User: The target is the tRNA threonylcarbamoyladenosine biosynthesis protein TsaE from Mollicutes.

Target sequence: MHKTRILNNLKATSDFAKEIVELILKADKPLYLLLSGDLGAGKTTFTKQLLLNLGVKQNVTSPTFVIMNQYQVNDLVINHMDAYRLDKTSDVEMYFDEFDEAINIIEWPGNLNVDWTNFKTIKLCFKIIDEDTRQVEVN

Starting binder: DWRPLFRIESLGGISLIAVYLKRSPDGTSILVKLRFSNGNMTLLHFDGDYSEEEIREIALEIAREELRNALQ

Structure prediction before any mutation:
């Protein structure tokens, strides 16, 4: 996989998401897909495309205070967490019960008090290039 | 540590409402888990200095709102 990708429209984001799905489906669980980047850098747009390509067909809308949604698609359990409102003093142990045997998509992973070095991760760093263009780096 | 506060099963399109709280020197955190009849789950987190009865009322109001959103 190319380590850096330019995302300048929804199709480019969808095509990139399809490549990430292939990585996800080959990985042992639990897997943590860690999404970093500023507000507006494309994390949520990518996540919606990723979920669509993983087979999530439900309308993904979240009311106030939601930090995680879980989807079941056949035998696959997919968690989408947005840690934007959390801070590192938050005890994440309660959330970890839900992560076992799942694909875990986490926006703002830096807000969690977690040492990721012992976990199976795919790290995506999103950057704003201009009004219509984002960049994602895969690590 | 997170402590279970209450649990309600089989409320319309929601198969489980489970509420947990955690008291610490920094305040009280509340966690609401909603499992839907299709197997999906939503987890909500908020902080506040609420009594247990107030937490029950808030969690039930959240569950009603989530049901309304799911019906759209």
């Amino acid at each position: 996989m190319h380590k850096t990708r330019i995302l300048n429209n929804l199709k480019a984001t969808s095509d990139f998401a399809k490549e990430i799905v292939e990585l996800i489906l080959k990985a042992d669980k639990p897997l943590y897909l860690l999404l970093s980047g500023d507000l507006g850098a494309g994390k949520t747009t990518f996540t919606k495309q990723l979920l669509l390509n993983l087979g999530v067909k439900q309308n993904v809308t979240s009311p106030t205070f939601v930090i995680m949604n879980q989807y079941q698609v056949n035998d696959l359990v997919i968690n989408h967490m947005d840690a934007y409102r959390l801070d590192k003093t938050s005890d994440v142990e309660m959330y970890f019960d839900e992560f076992d045997e799942a694909i875990n998509i986490i926006e703002w992973p830096g807000n969690l008090n977690v040492d990721w070095t012992n976990f199976k991760t795919i790290k995506l760093c999103f950057k704003i290039i201009d009004e219509d263009t984002r960049q994602v780096e895969v690590n | 540590d997170w402590r279970p506060l209450f649990r309600i099963e089989s409320l319309g399109g929601i198969s489980l409402i489970a509420v947990y709280l955690k008291r610490s020197p920094d305040g009280t955190s509340i966690l609401v888990k909603l499992r839907f009849s299709n197997g999906n789950m939503t987890l909500l987190h908020f902080d506040g200095d609420y009594s247990e009865e107030e937490i029950r009322e808030i969690a039930l109001e959240i569950a009603r709102e989530e049901l309304r959103n799911a019906l759209q």

Model: Every structure and outcome here is a model's prediction, unverified by measurement.

User: How does the binder mutant N40Y/M41H alter the interaction?

Model: The predicted interaction is diminished, so the starting design remains the incumbent. Y40 trades a hydrogen bond to the target's Q72 backbone for one to its N69. H41 hydrogen-bonds to target Q70 but loses methionine's packing against Q70 and E98, and the binder shifts.

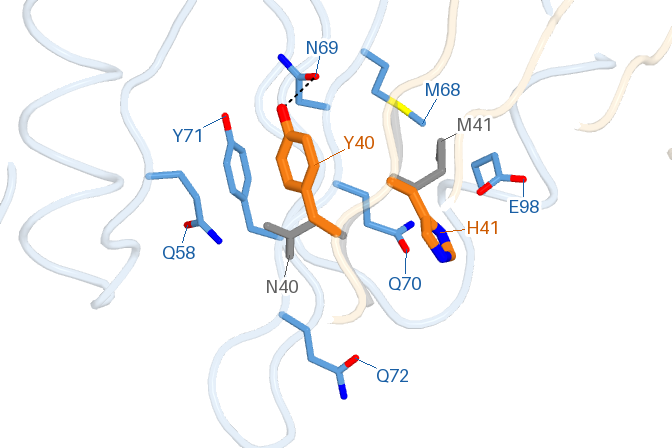
N40Y/M41H near target N69, Q70, Y71, Q72 and E98, with old side chains gray, new ones orange and target residues blue. The close-ups each come from a single predicted structure, whose polar contacts are dashed; the description keeps to bonds found in a majority of the models.

User: Does M41I/L44F tend to improve or spoil binding?

Model: It is predicted to spoil it badly, leaving no reliable pose. Both positions lie in binder strand 4, which pairs with the target's backbone. Branching at 41 or extra bulk at 44 may disturb that pairing.

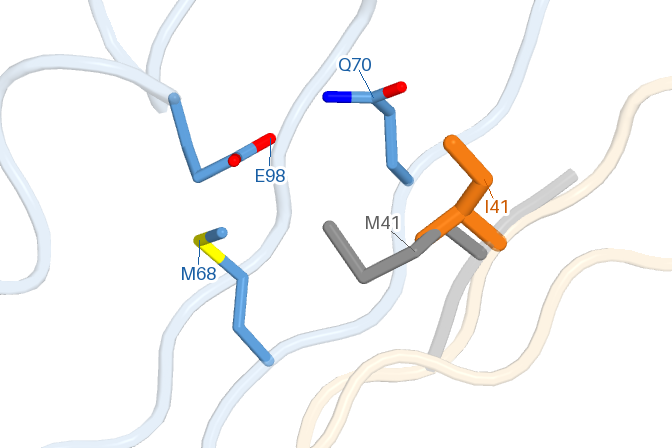
M41I with target M68, Q70 and E98.

User: Is Y20F/H45R expected to enhance or reduce affinity?

Model: It is expected to enhance it, and becomes the incumbent. F20 still lies against target M94, while R45 keeps histidine's contacts with target F65, I67, L86 and Y95. These unchanged contacts don't explain the gain.

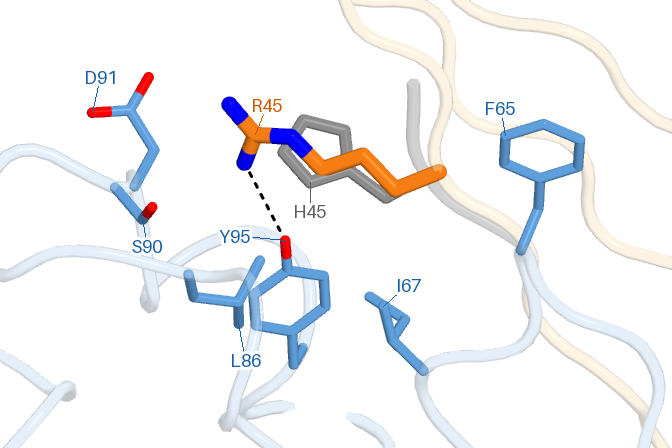
H45R among target F65, I67, L86, D91 and Y95.

User: Does D1K/M41H improve affinity?

Model: No, predicted affinity is about steady, and the incumbent stays. K1 removes a negative charge near target D91, and H41 hydrogen-bonds to target Q70 and E98. Binder W2 and F20 leave target M94, however, perhaps cancelling those gains.

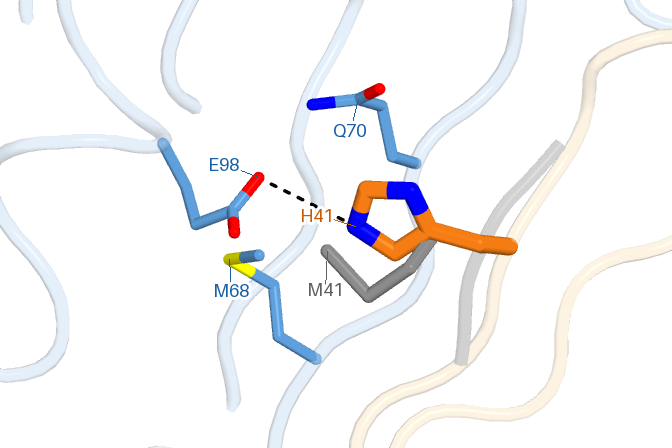
M41H beside target M68, Q70 and E98.

User: Is D1E/R45S/E66S an upgrade?

Model: No, more of a predicted sidegrade, so it isn't kept. Short S45 retains the backbone pairing but loses target L86 and Y95. In a shifted pose, S66 on the binder's helix reaches target Q58 and V60, possibly compensating. E1 makes no lasting contact.

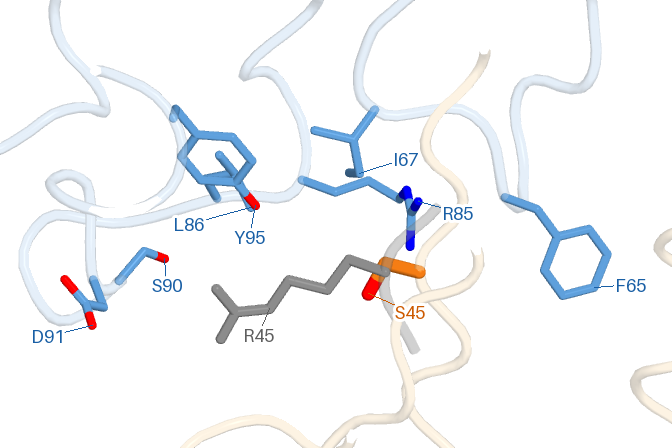
R45S with target F65, I67, L86 and Y95.

User: How does L43V/I62T alter the interaction?

Model: The modelled interaction is enhanced, making this mutant the incumbent. V43 holds target I67 and M68 but loses Y95, while T62 only grazes target V66. The gain may arise elsewhere, as binder D47 forms a salt bridge with target R85 and binder P25 meets target D91. Neither replacement can be credited alone.

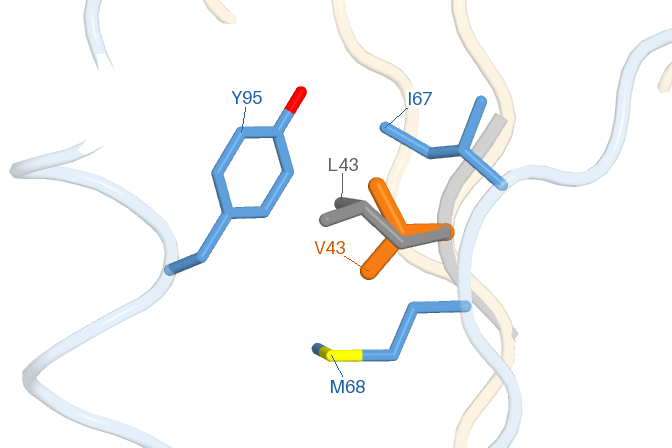
L43V with target I67, M68 and Y95.

User: Does L31A/R45D tend to help or spoil binding?

Model: It tends to spoil predicted binding. A31, in strand 3, keeps target M94 but loses Y95. D45 loses target L86 and R85, and its negative charge may be unwelcome near target D91.

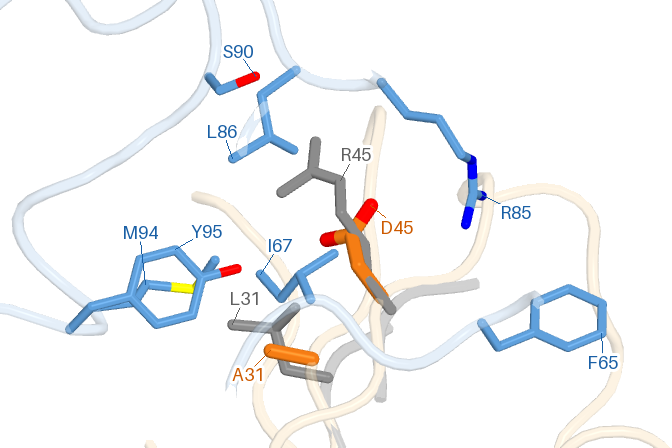
L31A/R45D near target I67, R85, L86, M94 and Y95.

User: Is D26Q/V43K/Y50L expected to enhance or reduce affinity?

Model: It is expected to reduce it sharply. K43 forms a salt bridge with target E98, but stops packing against target I67, and the pose moves. Placing a charge in this hydrophobic patch probably costs more than the bridge repays. L50 also loses target F65, and Q26 has no stable partner.

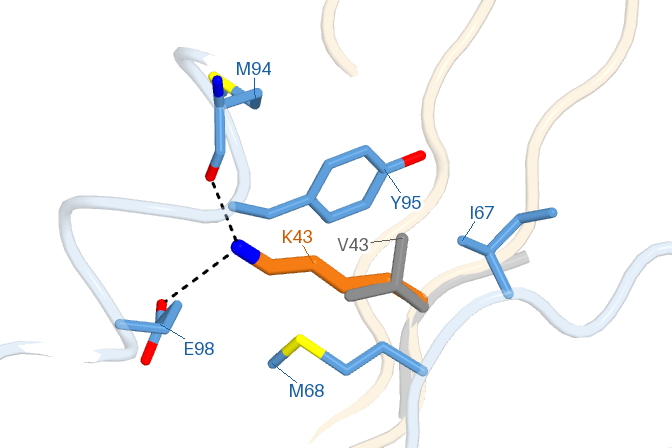
V43K among target I67, M68, M94, Y95 and E98.

User: Does D1S/F46L/D49S improve affinity?

Model: No, computed affinity drops. L46 rests against target F65 as phenylalanine does, and loop positions 1 and 49 have no lasting contact either way. Binder R45 and D47 both lose target R85, so the cause may be indirect.

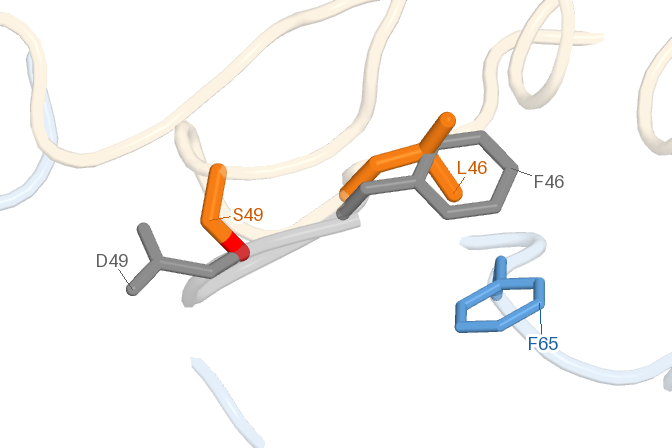
F46L/D49S with target F65.

User: Is N40Q/I58L/E65L an upgrade?

Model: No, a predicted downgrade. The longer Q40 hydrogen-bonds to target Q58 instead of the Q72 backbone. On the binder's helix, L58 loses target F65 and L65 makes no stable contact. Binder Y50 also leaves that phenylalanine, suggesting that covering its ring matters.

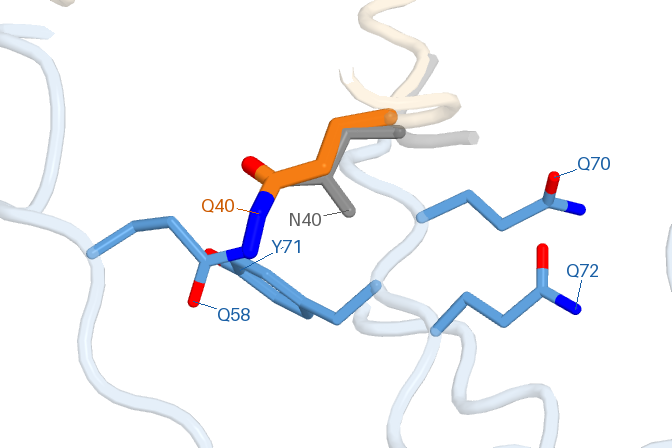
N40Q near target Q58, Y71 and Q72.

User: How does D26S/R35M/L44Y alter the interaction?

Model: The predicted interaction is greatly diminished, with no trustworthy pose. Methionine cannot reproduce binder R35's salt bridge to target E98. This mutant also shares an aromatic residue at 44 with M41I/L44F, hinting at crowding beside target F65, though neither isolates that replacement.

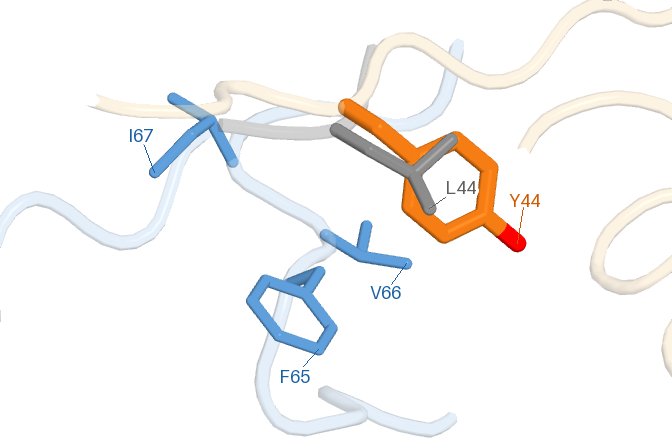
L44Y with target F65, V66 and I67.

User: Does V43L/F46L/N69A tend to improve or spoil binding?

Model: It tends to improve predicted binding, and becomes the incumbent. L43 regains target Y95, and L46 keeps target F65. Binder A69 gives up a hydrogen bond to target T61 but preserves backbone pairing with target N59. Binder W2 and F20 also return to target M94. Fuller hydrophobic packing may explain the gain, but the three contributions can't be separated.

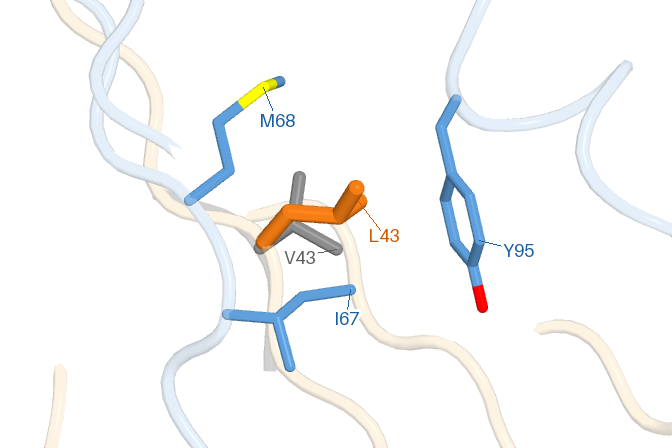
V43L with target I67, M68 and Y95.

User: Is L43K/E66D expected to enhance or reduce affinity?

Model: It is expected to reduce it severely, and no dependable pose emerges. Binder E66 only skims the target, whereas L43 nestles among target I67, M68 and Y95. Lysine in that patch is again the likelier culprit.

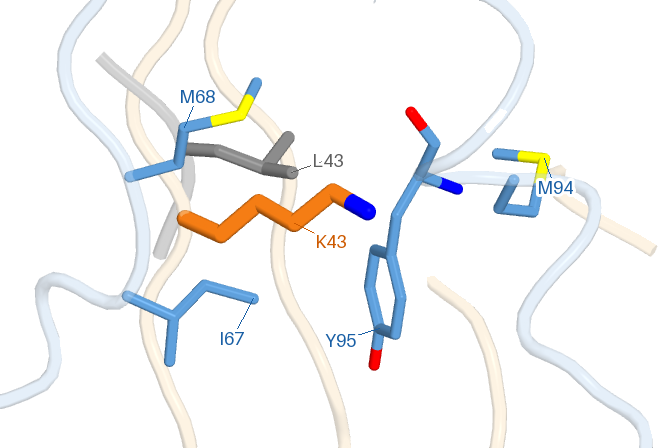
L43K laid onto the incumbent's pose, with target I67, M68, M94 and Y95.

User: Does G12P/S29V improve affinity?

Model: No, modelled affinity is roughly steady, so the incumbent stays. Position 12 has no lasting contact before or after, and V29 merely brushes target M94. Binder S24 takes over from W2 and F20 against that methionine, perhaps an even exchange.

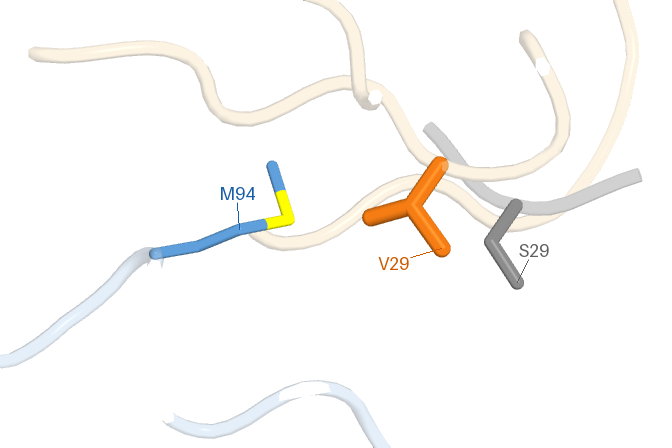
S29V beside target M94.

User: Is Y50K/E66K an upgrade?

Model: No, a computed downgrade. K66 gains a hydrogen bond to target N69, but K50 loses tyrosine's light touch on target F65. Binder W2 and F20 leave target M94, and binder R35 loses target E98. G12P/S29V tolerates those same three losses, so the cause is uncertain.

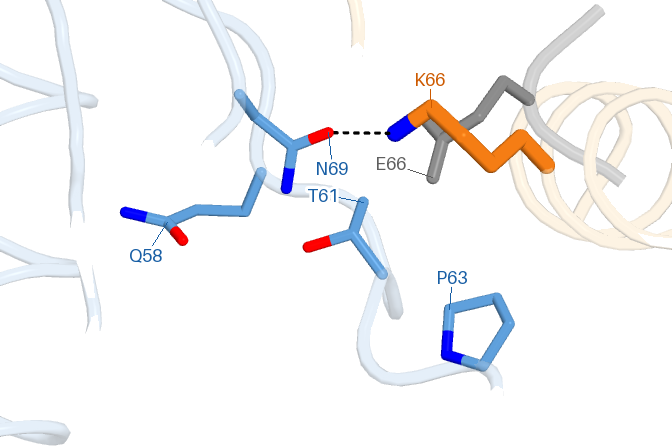
E66K near target Q58, T61, P63 and N69.

User: How does D1S/S15I/L21I alter the interaction?

Model: The predicted interaction is diminished. None of these positions holds a target contact before or after, so direct contacts offer no explanation. The two isoleucines in strand 2 might alter how the binder's sheet sits.

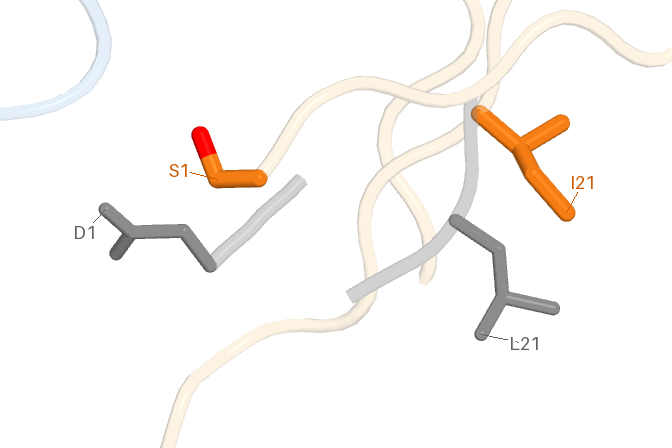
D1S/L21I, with the old binder laid onto the new pose and no target residue close enough to draw.

User: Does R3E/G12P/I30A tend to improve or spoil binding?

Model: It is predicted to spoil it severely, leaving no credible pose. None of the original residues steadily touches the target, so damage to the binder's fold is plausible. Since G12P is tolerated alongside S29V, suspicion falls more on the charge reversal in strand 1 or the lost bulk in strand 3.

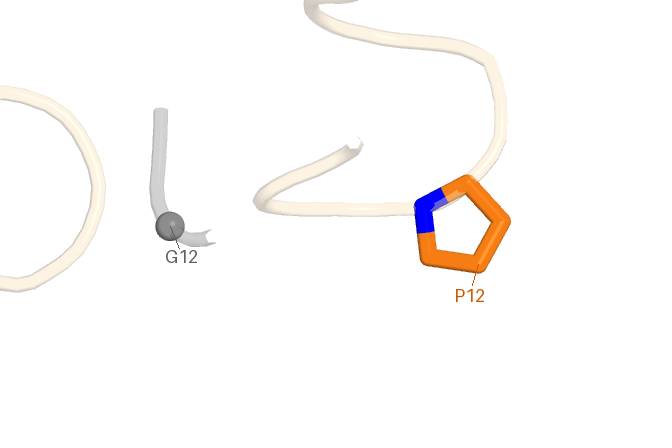
G12P laid onto the incumbent's pose, with no target residue close enough to draw.

User: Is G39L/I58V expected to enhance or reduce affinity?

Model: It is expected to reduce it. L39 adds packing against target Q72, and V58 still meets target F65, so their contacts don't account for the drop. Glycine may allow a backbone shape in strand 4 that leucine resists.

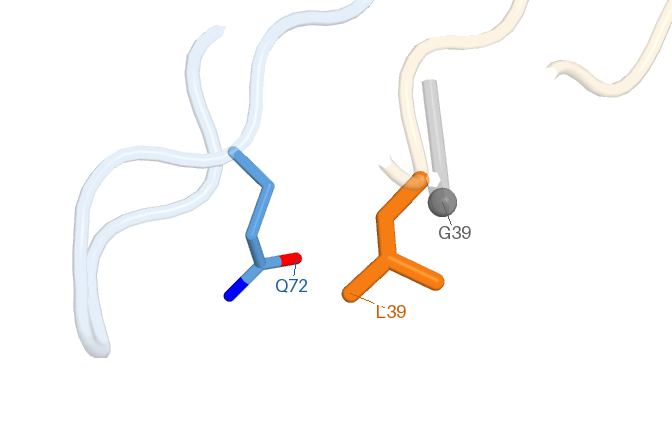
G39L beside target Q72.

User: Does F20Y/L31S/L44I improve affinity?

Model: No, predicted affinity is about steady, and the mutant isn't kept. Y20 retains target M94, and I44 retains target F65. S31 exchanges packing against target M94 and Y95 for a hydrogen bond to Y95, while binder R45 leans onto that ring, possibly making up the difference.

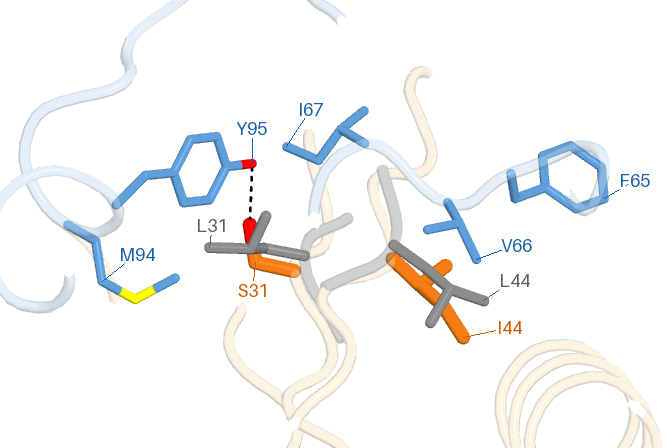
L31S/L44I with target F65, V66, I67, M94 and Y95.

User: Which design is best overall?

Model: The incumbent established by V43L/F46L/N69A, which is predicted to bind far better than the start, with a confidently modelled interface. It carries Y20F/H45R/F46L/I62T/N69A, with leucine restored at 43.

Its sequence: DWRPLFRIESLGGISLIAVFLKRSPDGTSILVKLRFSNGNMTLLRLDGDYSEEEIREIALETAREELRAALQ

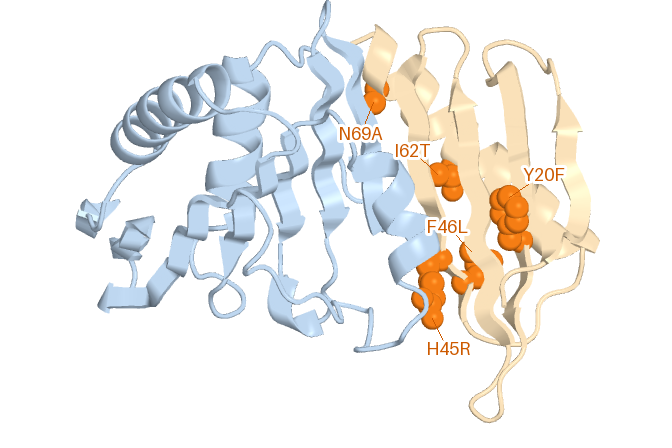
The whole final complex, with the target pale blue, the binder pale orange and side chains that differ from the start as orange spheres.

User: What does this target want from a binder?

Model: The predictions favor a strand whose positions 41, 43 and 45 pair with the target's backbone between F65 and Q70. Methionine suits 41, and leucine at 43 reaches target I67, M68 and Y95, although valine also serves. In the best design, binder R45 packs against target I67 and L86, hydrogen-bonds to its Y95 and forms a salt bridge with its D91.

Around that strand, they favor hydrophobic cover: binder L44, L46 and I58 against target F65, and binder W2, F20 and L31 against target M94. Polar partners complete the interface, with binder K33 and R35 countering target E98, and binder N40 and T42 hydrogen-bonding to target Q72 and N69, respectively.

They disfavor lysine at 43, aromatic rings at 44, and aspartate at 45 combined with alanine at 31, and they suggest caution with sheet residues outside the interface. Because every mutant combines replacements, each single-position preference remains an inference.